# Designing a minibinder for a Pseudomonas monooxygenase

The target is an antibiotic biosynthesis monooxygenase from Pseudomonas gingeri.

Target sequence: MFVTAISVVEVLTLPGHSEEVASNLSRLAHHSRTISGCLDAAVICSFANPLLWILSIFWECETAMQSYFLSAPEEPIADLLTKRLIKSITFKSFIDSLNRPSFCRHSMSAIG

Starting minibinder: MSKEEKEAAISRLLEELPRLLKEEEENGEDPNKYSPEFVKVAIALIKLALTDGRDFTIDLDKILN

Predicted complex (target, then binder):
Amino acid sequence: MFVTAISVVEVLTLPGHSEEVASNLSRLAHHSRTISGCLDAAVICSFANPLLWILSIFWECETAMQSYFLSAPEEPIADLLTKRLIKSITFKSFIDSLNRPSFCRHSMSAIG
Amino acid sequence: MSKEEKEAAISRLLEELPRLLKEEEENGEDPNKYSPEFVKVAIALIKLALTDGRDFTIDLDKILN
């Protein structure tokens, strides 16, 4: 098996809400494991920042990762956004390093 | 959907988020929750950005501050 793509969801959690945030990320991880081409998914907390939670999804191919974006359940994300549980949520996608861009240093933000 | 259509949709939805928050402040019924309309727009943005291959952040502190 070979990891070709990685999806990362980073959540900066408001104090006291780590369990509910981790639960919602675990619902996303569970769903991702049902997608053909998902190699694994992990929900982990930053060692240095106990409010920073990360979901990492490991994909065999980019096509499987894109299938996930199209079919992912909205409810876990809606639950994170509806209640005041988080300061921020960030989505990152990574591909095989042979295709690395030279200068891309910024992510687009929903806040202008 | 073409790349140009995705960009136009993203730009429109990015304009909607501040408006929805301002309406919530003026007419807000539950100060501890975001409105269903705001959540719906935020999810639409996430899906468009991900299918366009972009990193994407919703920073709720910046929206509120």
């Amino acid at each position: 098996m070979f990891v070709t793509a990685i999806s990362v969801v980073e959540v900066l959690t408001l104090p006291g809400h780590s369990e509910e945030v981790a639960s919602n990320l675990s619902r996303l991880a569970h769903h991702s494991r049902t997608i053909s081409g998902c190699l694994d998914a992990a929900v982990i907390c930053s060692f240095a920042n106990p409010l920073l939670w990360i979901l990492s999804i490991f994909w065999e191919c980019e096509t499987a990762m894109q299938s996930y974006f199209l079919s992912a359940p909205e409810e876990p994300i809606a639950d994170l956004l509806t209640k005041r549980l988080i300061k921020s949520i960030t989505f990152k996608s990574f591909i095989d390093s042979l295709n690395r861009p030279s200068f891309c240093r910024h992510s687009m933000s929903a806040i202008g | 959907m073409s790349k140009e259509e995705k960009e136009a949709a993203i730009s429109r939805l990015l304009e909607e988020l501040p408006r929805l928050l301002k309406e919530e402040e003026e007419n807000g019924e539950d100060p501890n929750k975001y409105s269903p309309e705001f959540v719906k727009v935020a999810i639409a943005l996430i899906k468009l950005a991900l299918t366009d291959g972009r990193d994407f952040t919703i920073d709720l502190d910046k929206i509120l501050n």

All structures and outcomes here are computed, not measured, with the effect of each change inferred from a prediction of the complex.

## The second helix and the strand

Problem: Binder Leu50, in the second helix, rests against the target's Phe69 and Phe91, while Asp55, in the following loop, touches target Lys92. How do Leu50Tyr and Asp55Leu fare?

Solution: The variant ranks lower than the starting design, which remains the baseline. Its placement on the target is too uncertain to read contacts from. Tyrosine may crowd the phenylalanines, or the loop may miss its negative charge.

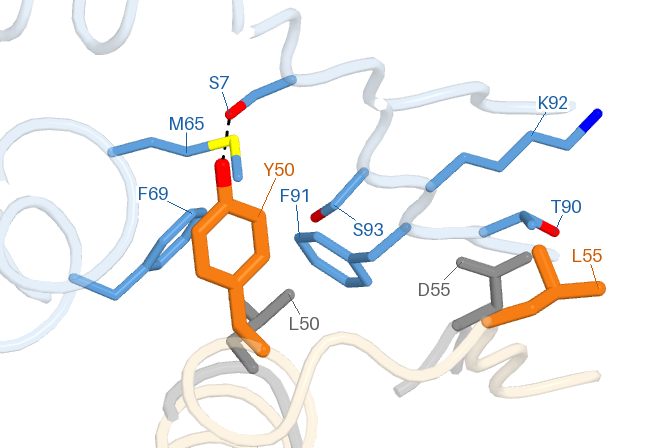
Leu50Tyr and Asp55Leu near target Phe69, Phe91 and Lys92, with old side chains gray, new ones orange and target residues blue. The close-ups each come from a single predicted structure, whose polar contacts are dashed; the description keeps to bonds found in a majority of the models.

Problem: Binder Asn32 grazes the target's Thr82, Lys83 and Arg84 from a loop, and Phe56, in the binder's strand, hydrogen-bonds backbone to backbone with target Phe91. What comes of Asn32Tyr with Phe56Glu?

Solution: This pair ranks far lower, again without a reliable binding mode. Glutamate favors strands less than phenylalanine does and could unsettle the pairing, though Tyr32 may share the blame.

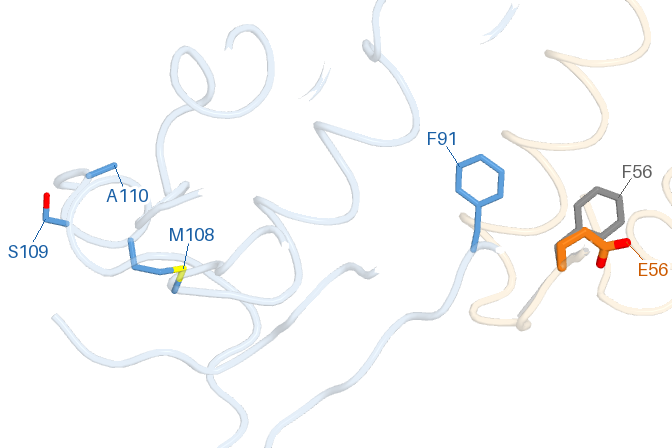
Phe56Glu with target Phe91, Met108, Ser109 and Ala110.

Problem: Binder Ile58 pairs its backbone with the target's Ile89. What if Ile58Val accompanies Asp55Ser, at the contact with target Lys92?

Solution: The ranking falls. Val58 keeps the backbone bond and adds side-chain contact with Ile89, and binder Lys33 reaches target Thr82, but Ser55 only brushes target Thr90, Phe91 and Lys92. That looser contact may be the cost.

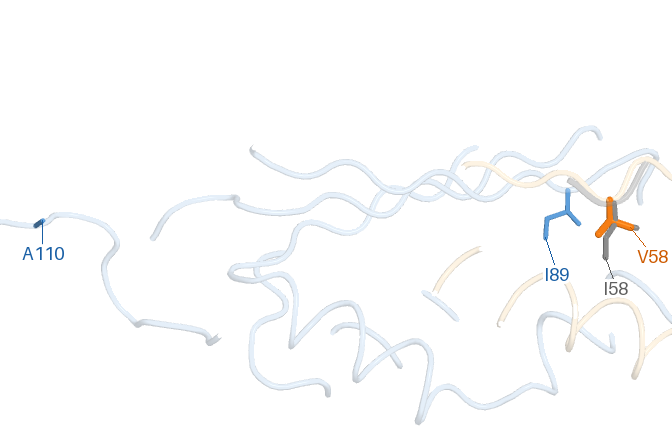
Ile58Val beside target Ile89 and Ala110.

Problem: Just past the strand, binder Asp61 lies against the target's Lys87. Does Asp61Ser matter when combined with Asn32Gln, at the fringe of target Arg84?

Solution: The variant ranks about level, so the baseline stays. Gln32 makes no lasting contact, and Ser61 forms a backbone bond with Lys87. Binder Ile58 and Leu64 also reach target Leu81 and Leu14, respectively. Position 61 apparently can do without its charge.

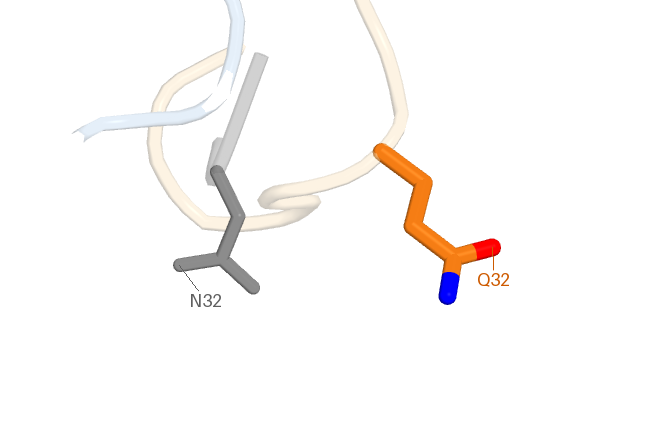
Asn32Gln, with the old binder overlaid on the new pose and no target residue close enough to draw.

Problem: From the second helix, binder Lys47 forms a salt bridge with the target's Glu74. How does Lys47Glu do alongside Asp55Tyr, next to target Lys92?

Solution: It ranks far lower, and the prediction finds no dependable arrangement for the complex. Reversing the charge would turn attraction to Glu74 into repulsion, a plausible cause, although Tyr55 arrives with it.

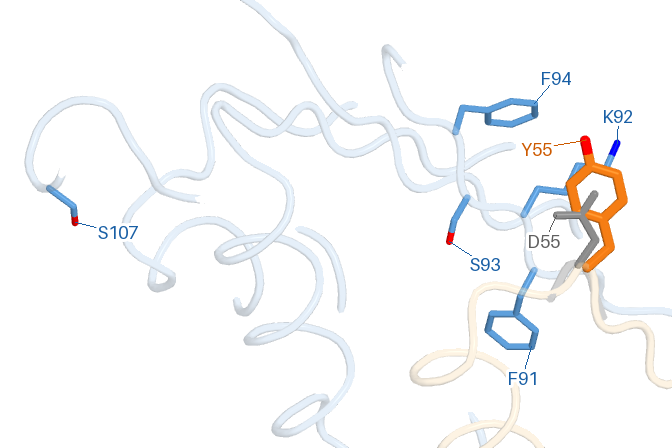
Asp55Tyr near target Phe91, Lys92, Ser93 and Phe94.

Problem: Binder Asp55 and Phe56 meet the target's Lys92 and Phe91, respectively. What happens with Asp55Met and Phe56Gln?

Solution: Together they rank lower. Met55 spreads across target Thr90 and Lys92, and Gln56 preserves the backbone bond to Phe91. With the pairing intact, the loss may lie in the missing aromatic ring or negative charge.

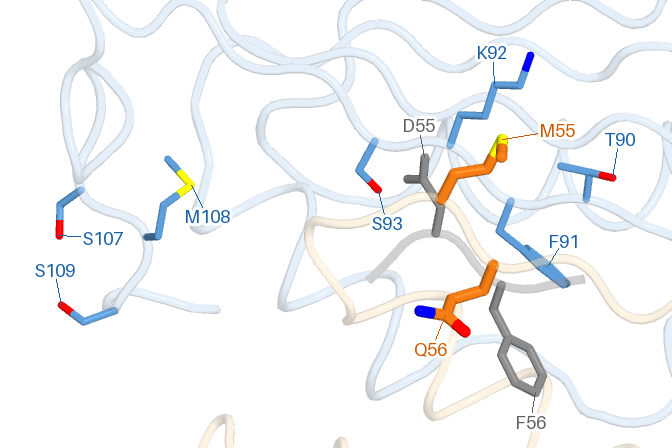
Asp55Met and Phe56Gln by target Thr90, Phe91, Lys92 and Ser93.

## The loops on either side

Problem: Binder Pro31 makes a backbone hydrogen bond to the target's Arg84, and Asp61 touches target Lys87. Where do Pro31Leu and Asp61Glu land?

Solution: They rank much like the baseline and are set aside. Both contacts survive, which makes chemical sense: leucine offers the same backbone carbonyl as proline, and glutamate the same charge as aspartate.

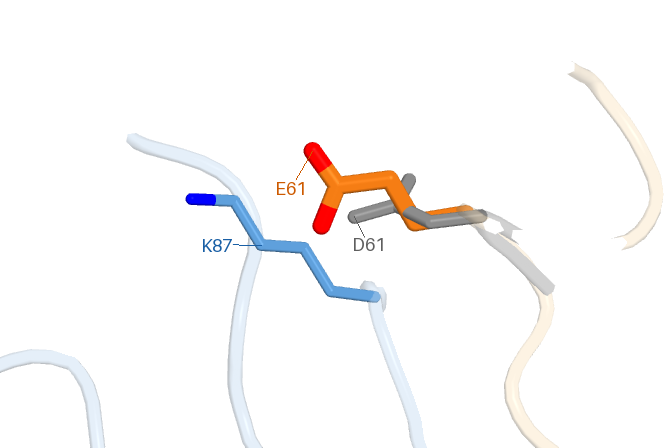
Asp61Glu next to target Lys87.

Problem: Binder Asn32 skims the target's Thr82, Lys83 and Arg84, while Ile63, in the tail, has no regular target partner. What do Asn32Gly and Ile63Phe change?

Solution: The ranking is essentially unchanged. Gly32 is as peripheral as the asparagine was, and Phe63 finds nothing to hold. Neither side chain seems to contribute much to the interface.

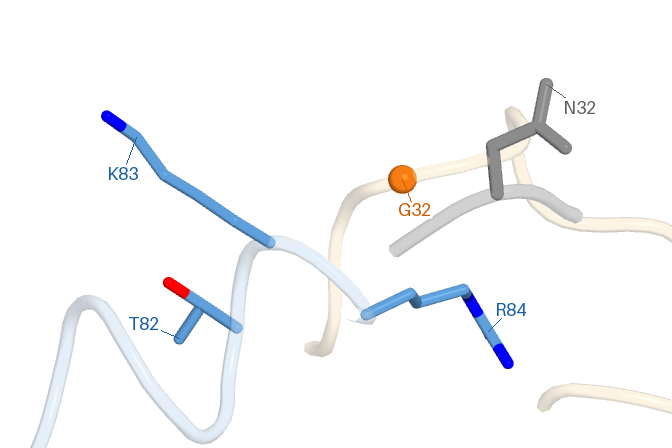
Asn32Gly near target Thr82, Lys83 and Arg84.

Problem: Binder Asp55 and Asp61 flank the strand, touching the target's Lys92 and Lys87. What is the effect of Asp55Tyr with Asp61Gly?

Solution: This variant ranks lower. Tyr55 contacts target Lys92 and Phe94, and Gly61 bonds to the Lys87 backbone. Removing both acids near these lysines may be costly, or glycine may make the tail too flexible.

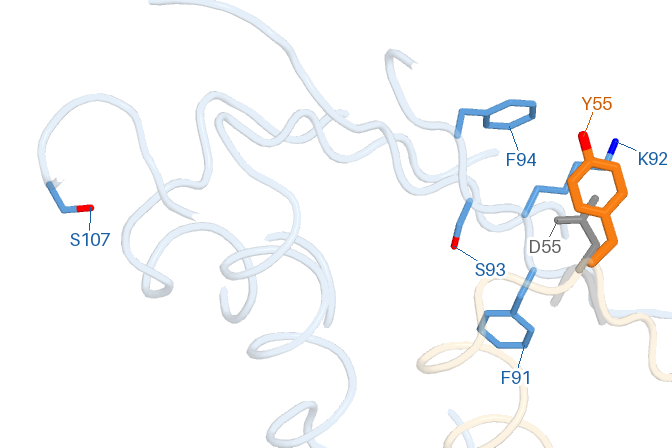
Asp55Tyr with target Lys92, Phe94 and their neighbors.

Problem: Binder Leu60 sits against the target's Ile86 and pairs with the backbone of target Lys87, whereas Ile63 has no steady partner. How do Leu60Lys and Ile63Met compare?

Solution: They rank about even, leaving the baseline in place. Lys60 gives up the leucine's contacts and approaches the like charge of target Arg84, and binder Asp61 lets go of Lys87. New contacts, from binder Ile58 to target Leu81 and binder Asp59 to target Ser88, may compensate.

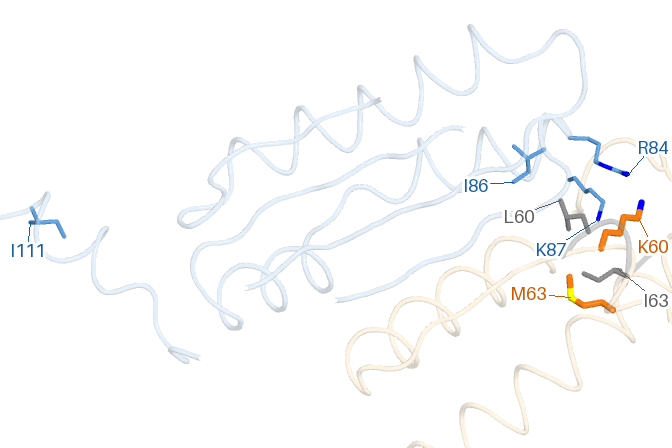
Leu60Lys and Ile63Met, with target Arg84, Ile86, Lys87 and Ile111.

## The first helix and the loops

Problem: Neither binder Leu17, in the first helix, nor Lys62, in the tail, touches the target consistently. What about Leu17Asn and Lys62Ile?

Solution: The result is a lower ranking. Both positions still lack target contacts, and binder Ile58 gains one with target Leu81, so the interface offers no explanation. Asparagine is a poor helix former and might weaken the binder's own fold.

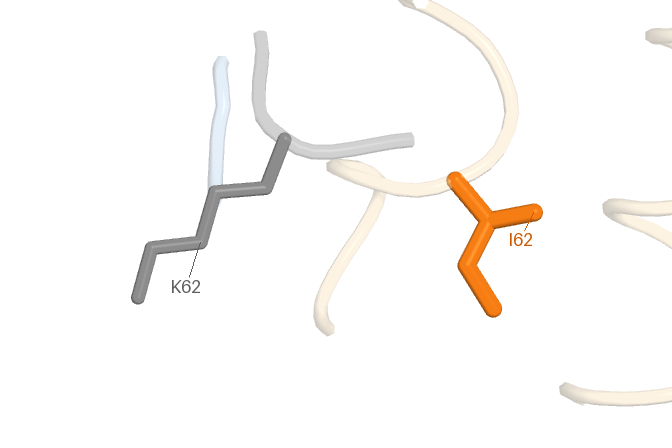
Lys62Ile, with the old binder superimposed on the new pose and no target residue near enough to show.

Problem: Binder Ile10, in the first helix, has no stable target contact, and loop residue Lys33 lightly touches the target's Thr82 and Arg84. Do Ile10Val and Lys33Glu shift anything?

Solution: The ranking holds steady, as does the baseline. Val10 stays out of the interface and Glu33 settles against Thr82. An acid might be expected to attract Arg84, but no such salt bridge appears.

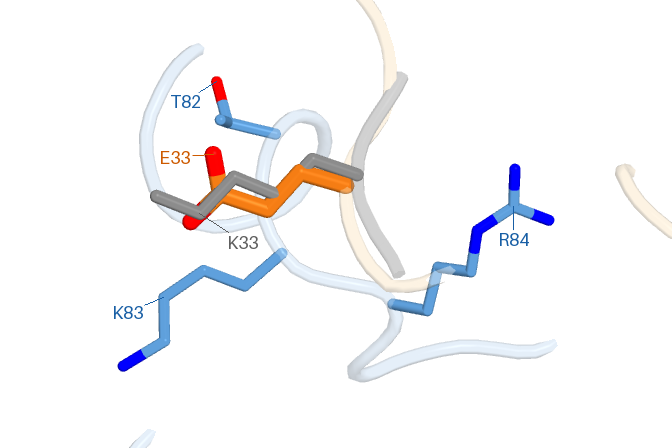
Lys33Glu beside target Thr82, Lys83 and Arg84.

## The strand and its neighbors

Problem: Binder Thr51, in the second helix, contacts the target's Leu70, and Ile58 pairs with target Ile89. How does Thr51Gln with Ile58Leu turn out?

Solution: It ranks higher and becomes the baseline. Gln51 only grazes Leu70, while Leu58 keeps the backbone bond and nestles against Ile89. Leucine's shape may fit better, but Val58 also touched Ile89 in a lower-ranked variant. Glutamine's greater liking for helices could matter too.

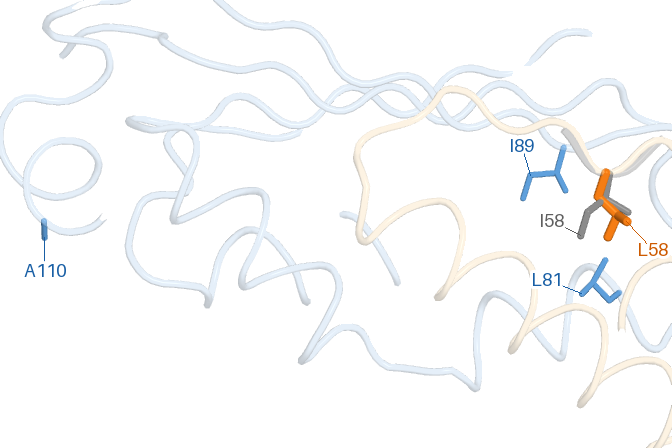
Ile58Leu with target Leu81, Ile89 and Ala110.

Problem: Binder Tyr34, in a loop, bonds to the backbone of the target's Thr82 and leans on target Arg84. What follows from Tyr34His plus Asp55Tyr, at target Lys92?

Solution: The variant ranks alongside the new baseline and is not kept. His34 preserves both interactions, Tyr55 touches target Thr90 and Lys92, and binder Glu24 forms a salt bridge with Arg84. Tyr55 can evidently be accommodated, so it need not explain the earlier drops by itself.

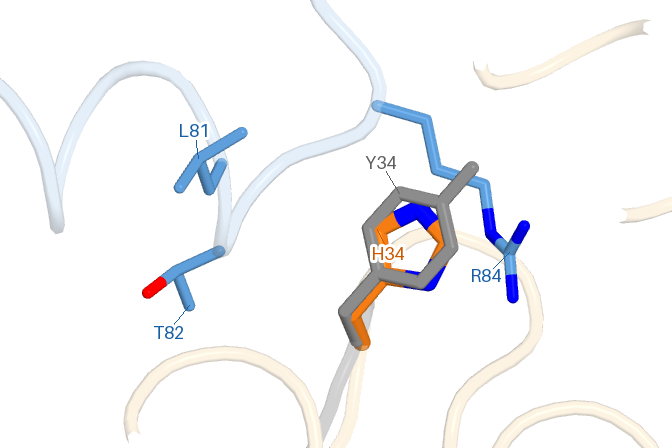
Tyr34His near target Leu81, Thr82 and Arg84.

Problem: Binder Leu60 engages the target's Ile86 and Lys87, while Ile63 still has no regular partner. What happens on swapping them, Leu60Ile and Ile63Leu?

Solution: The swap ranks higher and is carried forward. Ile60 keeps the same contacts and Leu63 adds none. Elsewhere, target Arg84 gains a salt bridge with binder Glu29 and hydrogen bonds with the backbones of binder Asp30 and Lys33. The swap may subtly reseat the binder, bringing that loop closer.

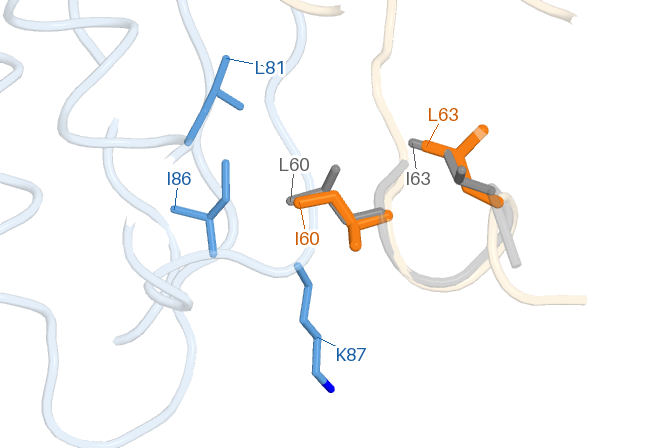
Leu60Ile and Ile63Leu, with target Leu81, Ile86 and Lys87.

Problem: Binder Leu58 now meets the target's Ile89 through both backbone and side chain, and Asp55 touches target Lys92. How do Asp55Glu and Leu58Tyr perform?

Solution: They rank far lower. Glu55 stays on Lys92, and Tyr58 retains Ile89 while reaching target Leu81. Binder Tyr34 gains contact with target Leu81 and Thr82, and binder Asp61 forms a salt bridge with target Lys87. However, binder Val39 loses Leu81, and binder Glu29 and Asp30 lose target Arg84. The bulky ring may wedge the interface out of position, though Glu55 cannot be cleared.

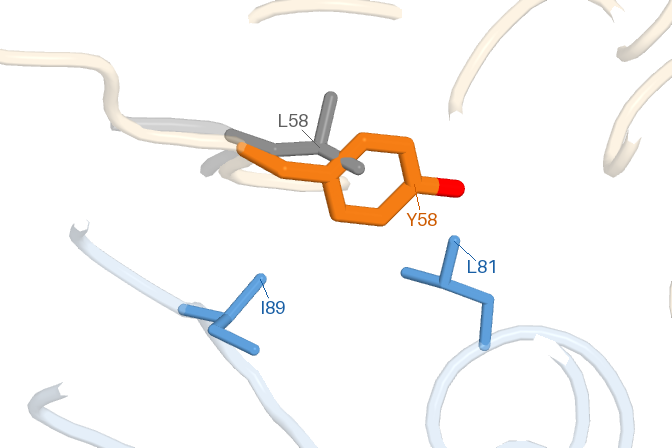
Leu58Tyr against target Leu81 and Ile89.

Problem: Binder Pro31 holds the target's Arg84 through its backbone, and Asp55 remains by target Lys92. What do Pro31Val and Asp55Met bring?

Solution: The ranking drops sharply. Val31 keeps its bond and Met55 touches target Thr90 and Lys92, but binder Asp30 and Lys33 lose their bonds to Arg84. Since Leu31 was tolerated earlier, proline itself seems dispensable. Valine's branching may distort this loop, or Met55, also present in an earlier decline, may be responsible.

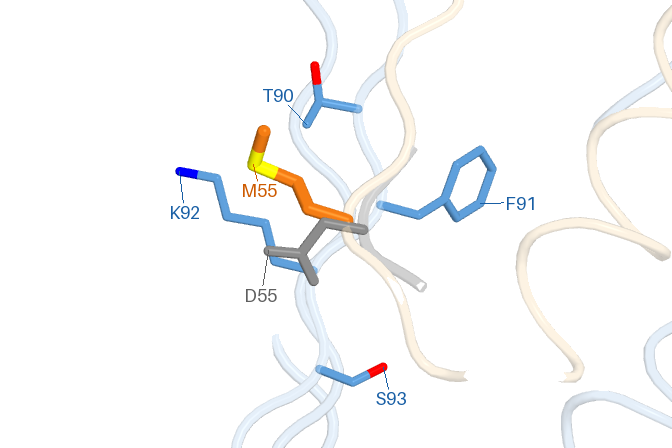
Asp55Met by target Thr90, Phe91, Lys92 and Ser93.

Problem: Binder Ser11, in the first helix, makes no steady target contact, and strand residue Asp59 lies against the target's Ser88. Where do Ser11Ala and Asp59Asn rank?

Solution: Higher, and both join the baseline. Ala11 remains outside the interface, Asn59 keeps Ser88, and binder Asp61 adds a backbone bond with target Lys87. Meanwhile, binder Glu29 loses its salt bridge to target Arg84, and binder Leu58 its side-chain contact with target Ile89. Longer strand pairing, or a helix steadied by alanine, could explain the gain.

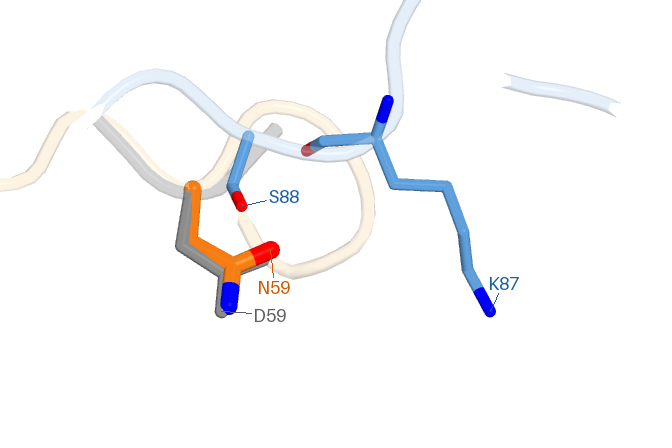
Asp59Asn beside target Lys87 and Ser88.

Problem: Binder Leu50 rests on the target's Phe69 and Phe91, and Lys62 has no lasting target partner. What results from Leu50Gln and Lys62Gln?

Solution: The variant ranks about the same and is not adopted. Gln50 touches both phenylalanines, Gln62 stays free, and the salt bridge from binder Glu29 to target Arg84 returns. Considered with Tyr50, this suggests size may matter more here than strict hydrophobicity.

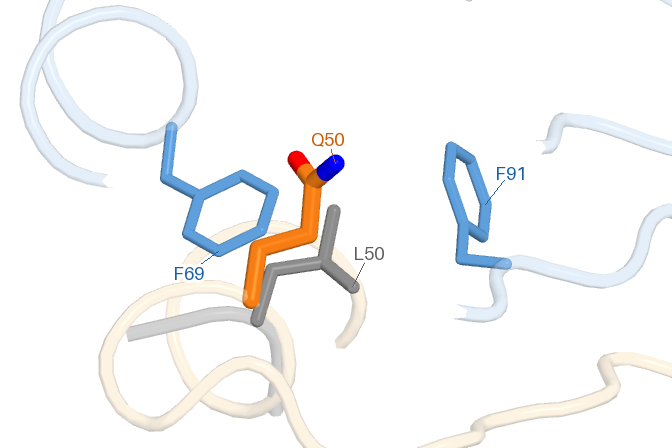
Leu50Gln against target Phe69 and Phe91.

## What this target wants

The best design carries Ser11Ala, Thr51Gln, Ile58Leu, Asp59Asn, Leu60Ile and Ile63Leu. It ranks far higher than the start, with a confidently predicted interface. The substitutions arrived in pairs, so none earns individual credit.

Final sequence: MSKEEKEAAIARLLEELPRLLKEEEENGEDPNKYSPEFVKVAIALIKLALQDGRDFTLNIDKLLN

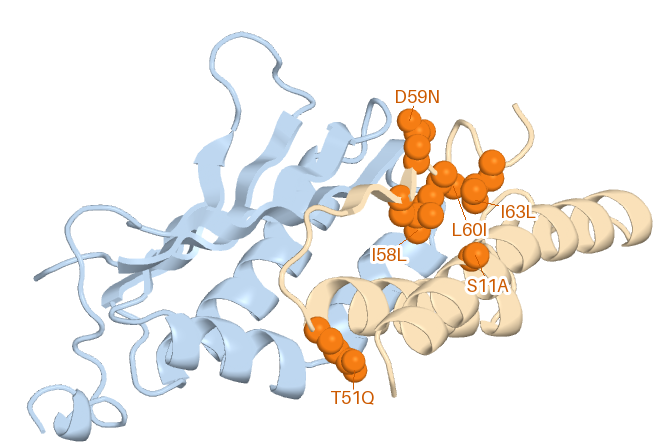
The final complex, with the target pale blue, the binder pale orange and side chains that differ from the start as orange spheres.

The predictions favor a binder that pairs with the target's strand. Binder Phe56, Leu58, Ile60 and Asp61 bond to the backbones of target Phe91, Ile89 and Lys87, while binder Thr57 and Asn59 meet target Thr90 and Ser88. The best-ranked choices are an aromatic side chain at 56, medium aliphatic ones at 58 and 60, and small polar ones at 57 and 59. Aspartate remains the safest choice at 55, since no variant replacing it ranks higher.

On the second helix, the predicted interface uses binder Val39, Ile43, Ile46 and Leu50 to cover target Ala78, Leu81, Phe69 and Phe91, with positively charged Lys47 facing target Glu74. Leucine or the similarly sized glutamine fits at 50. In the preceding loop, the favored shape lets the backbones of binder Asp30, Pro31 and Lys33 hold target Arg84, while a ring at binder position 34 rests against it.

The changes to avoid, each seen only with a partner substitution, are an acid at binder position 47, a polar residue at 56 or 17, tyrosine at 50 or 58, and valine at 31. Overall, the predictions favor modest adjustments that preserve the strand pairing and the loop's hold on Arg84.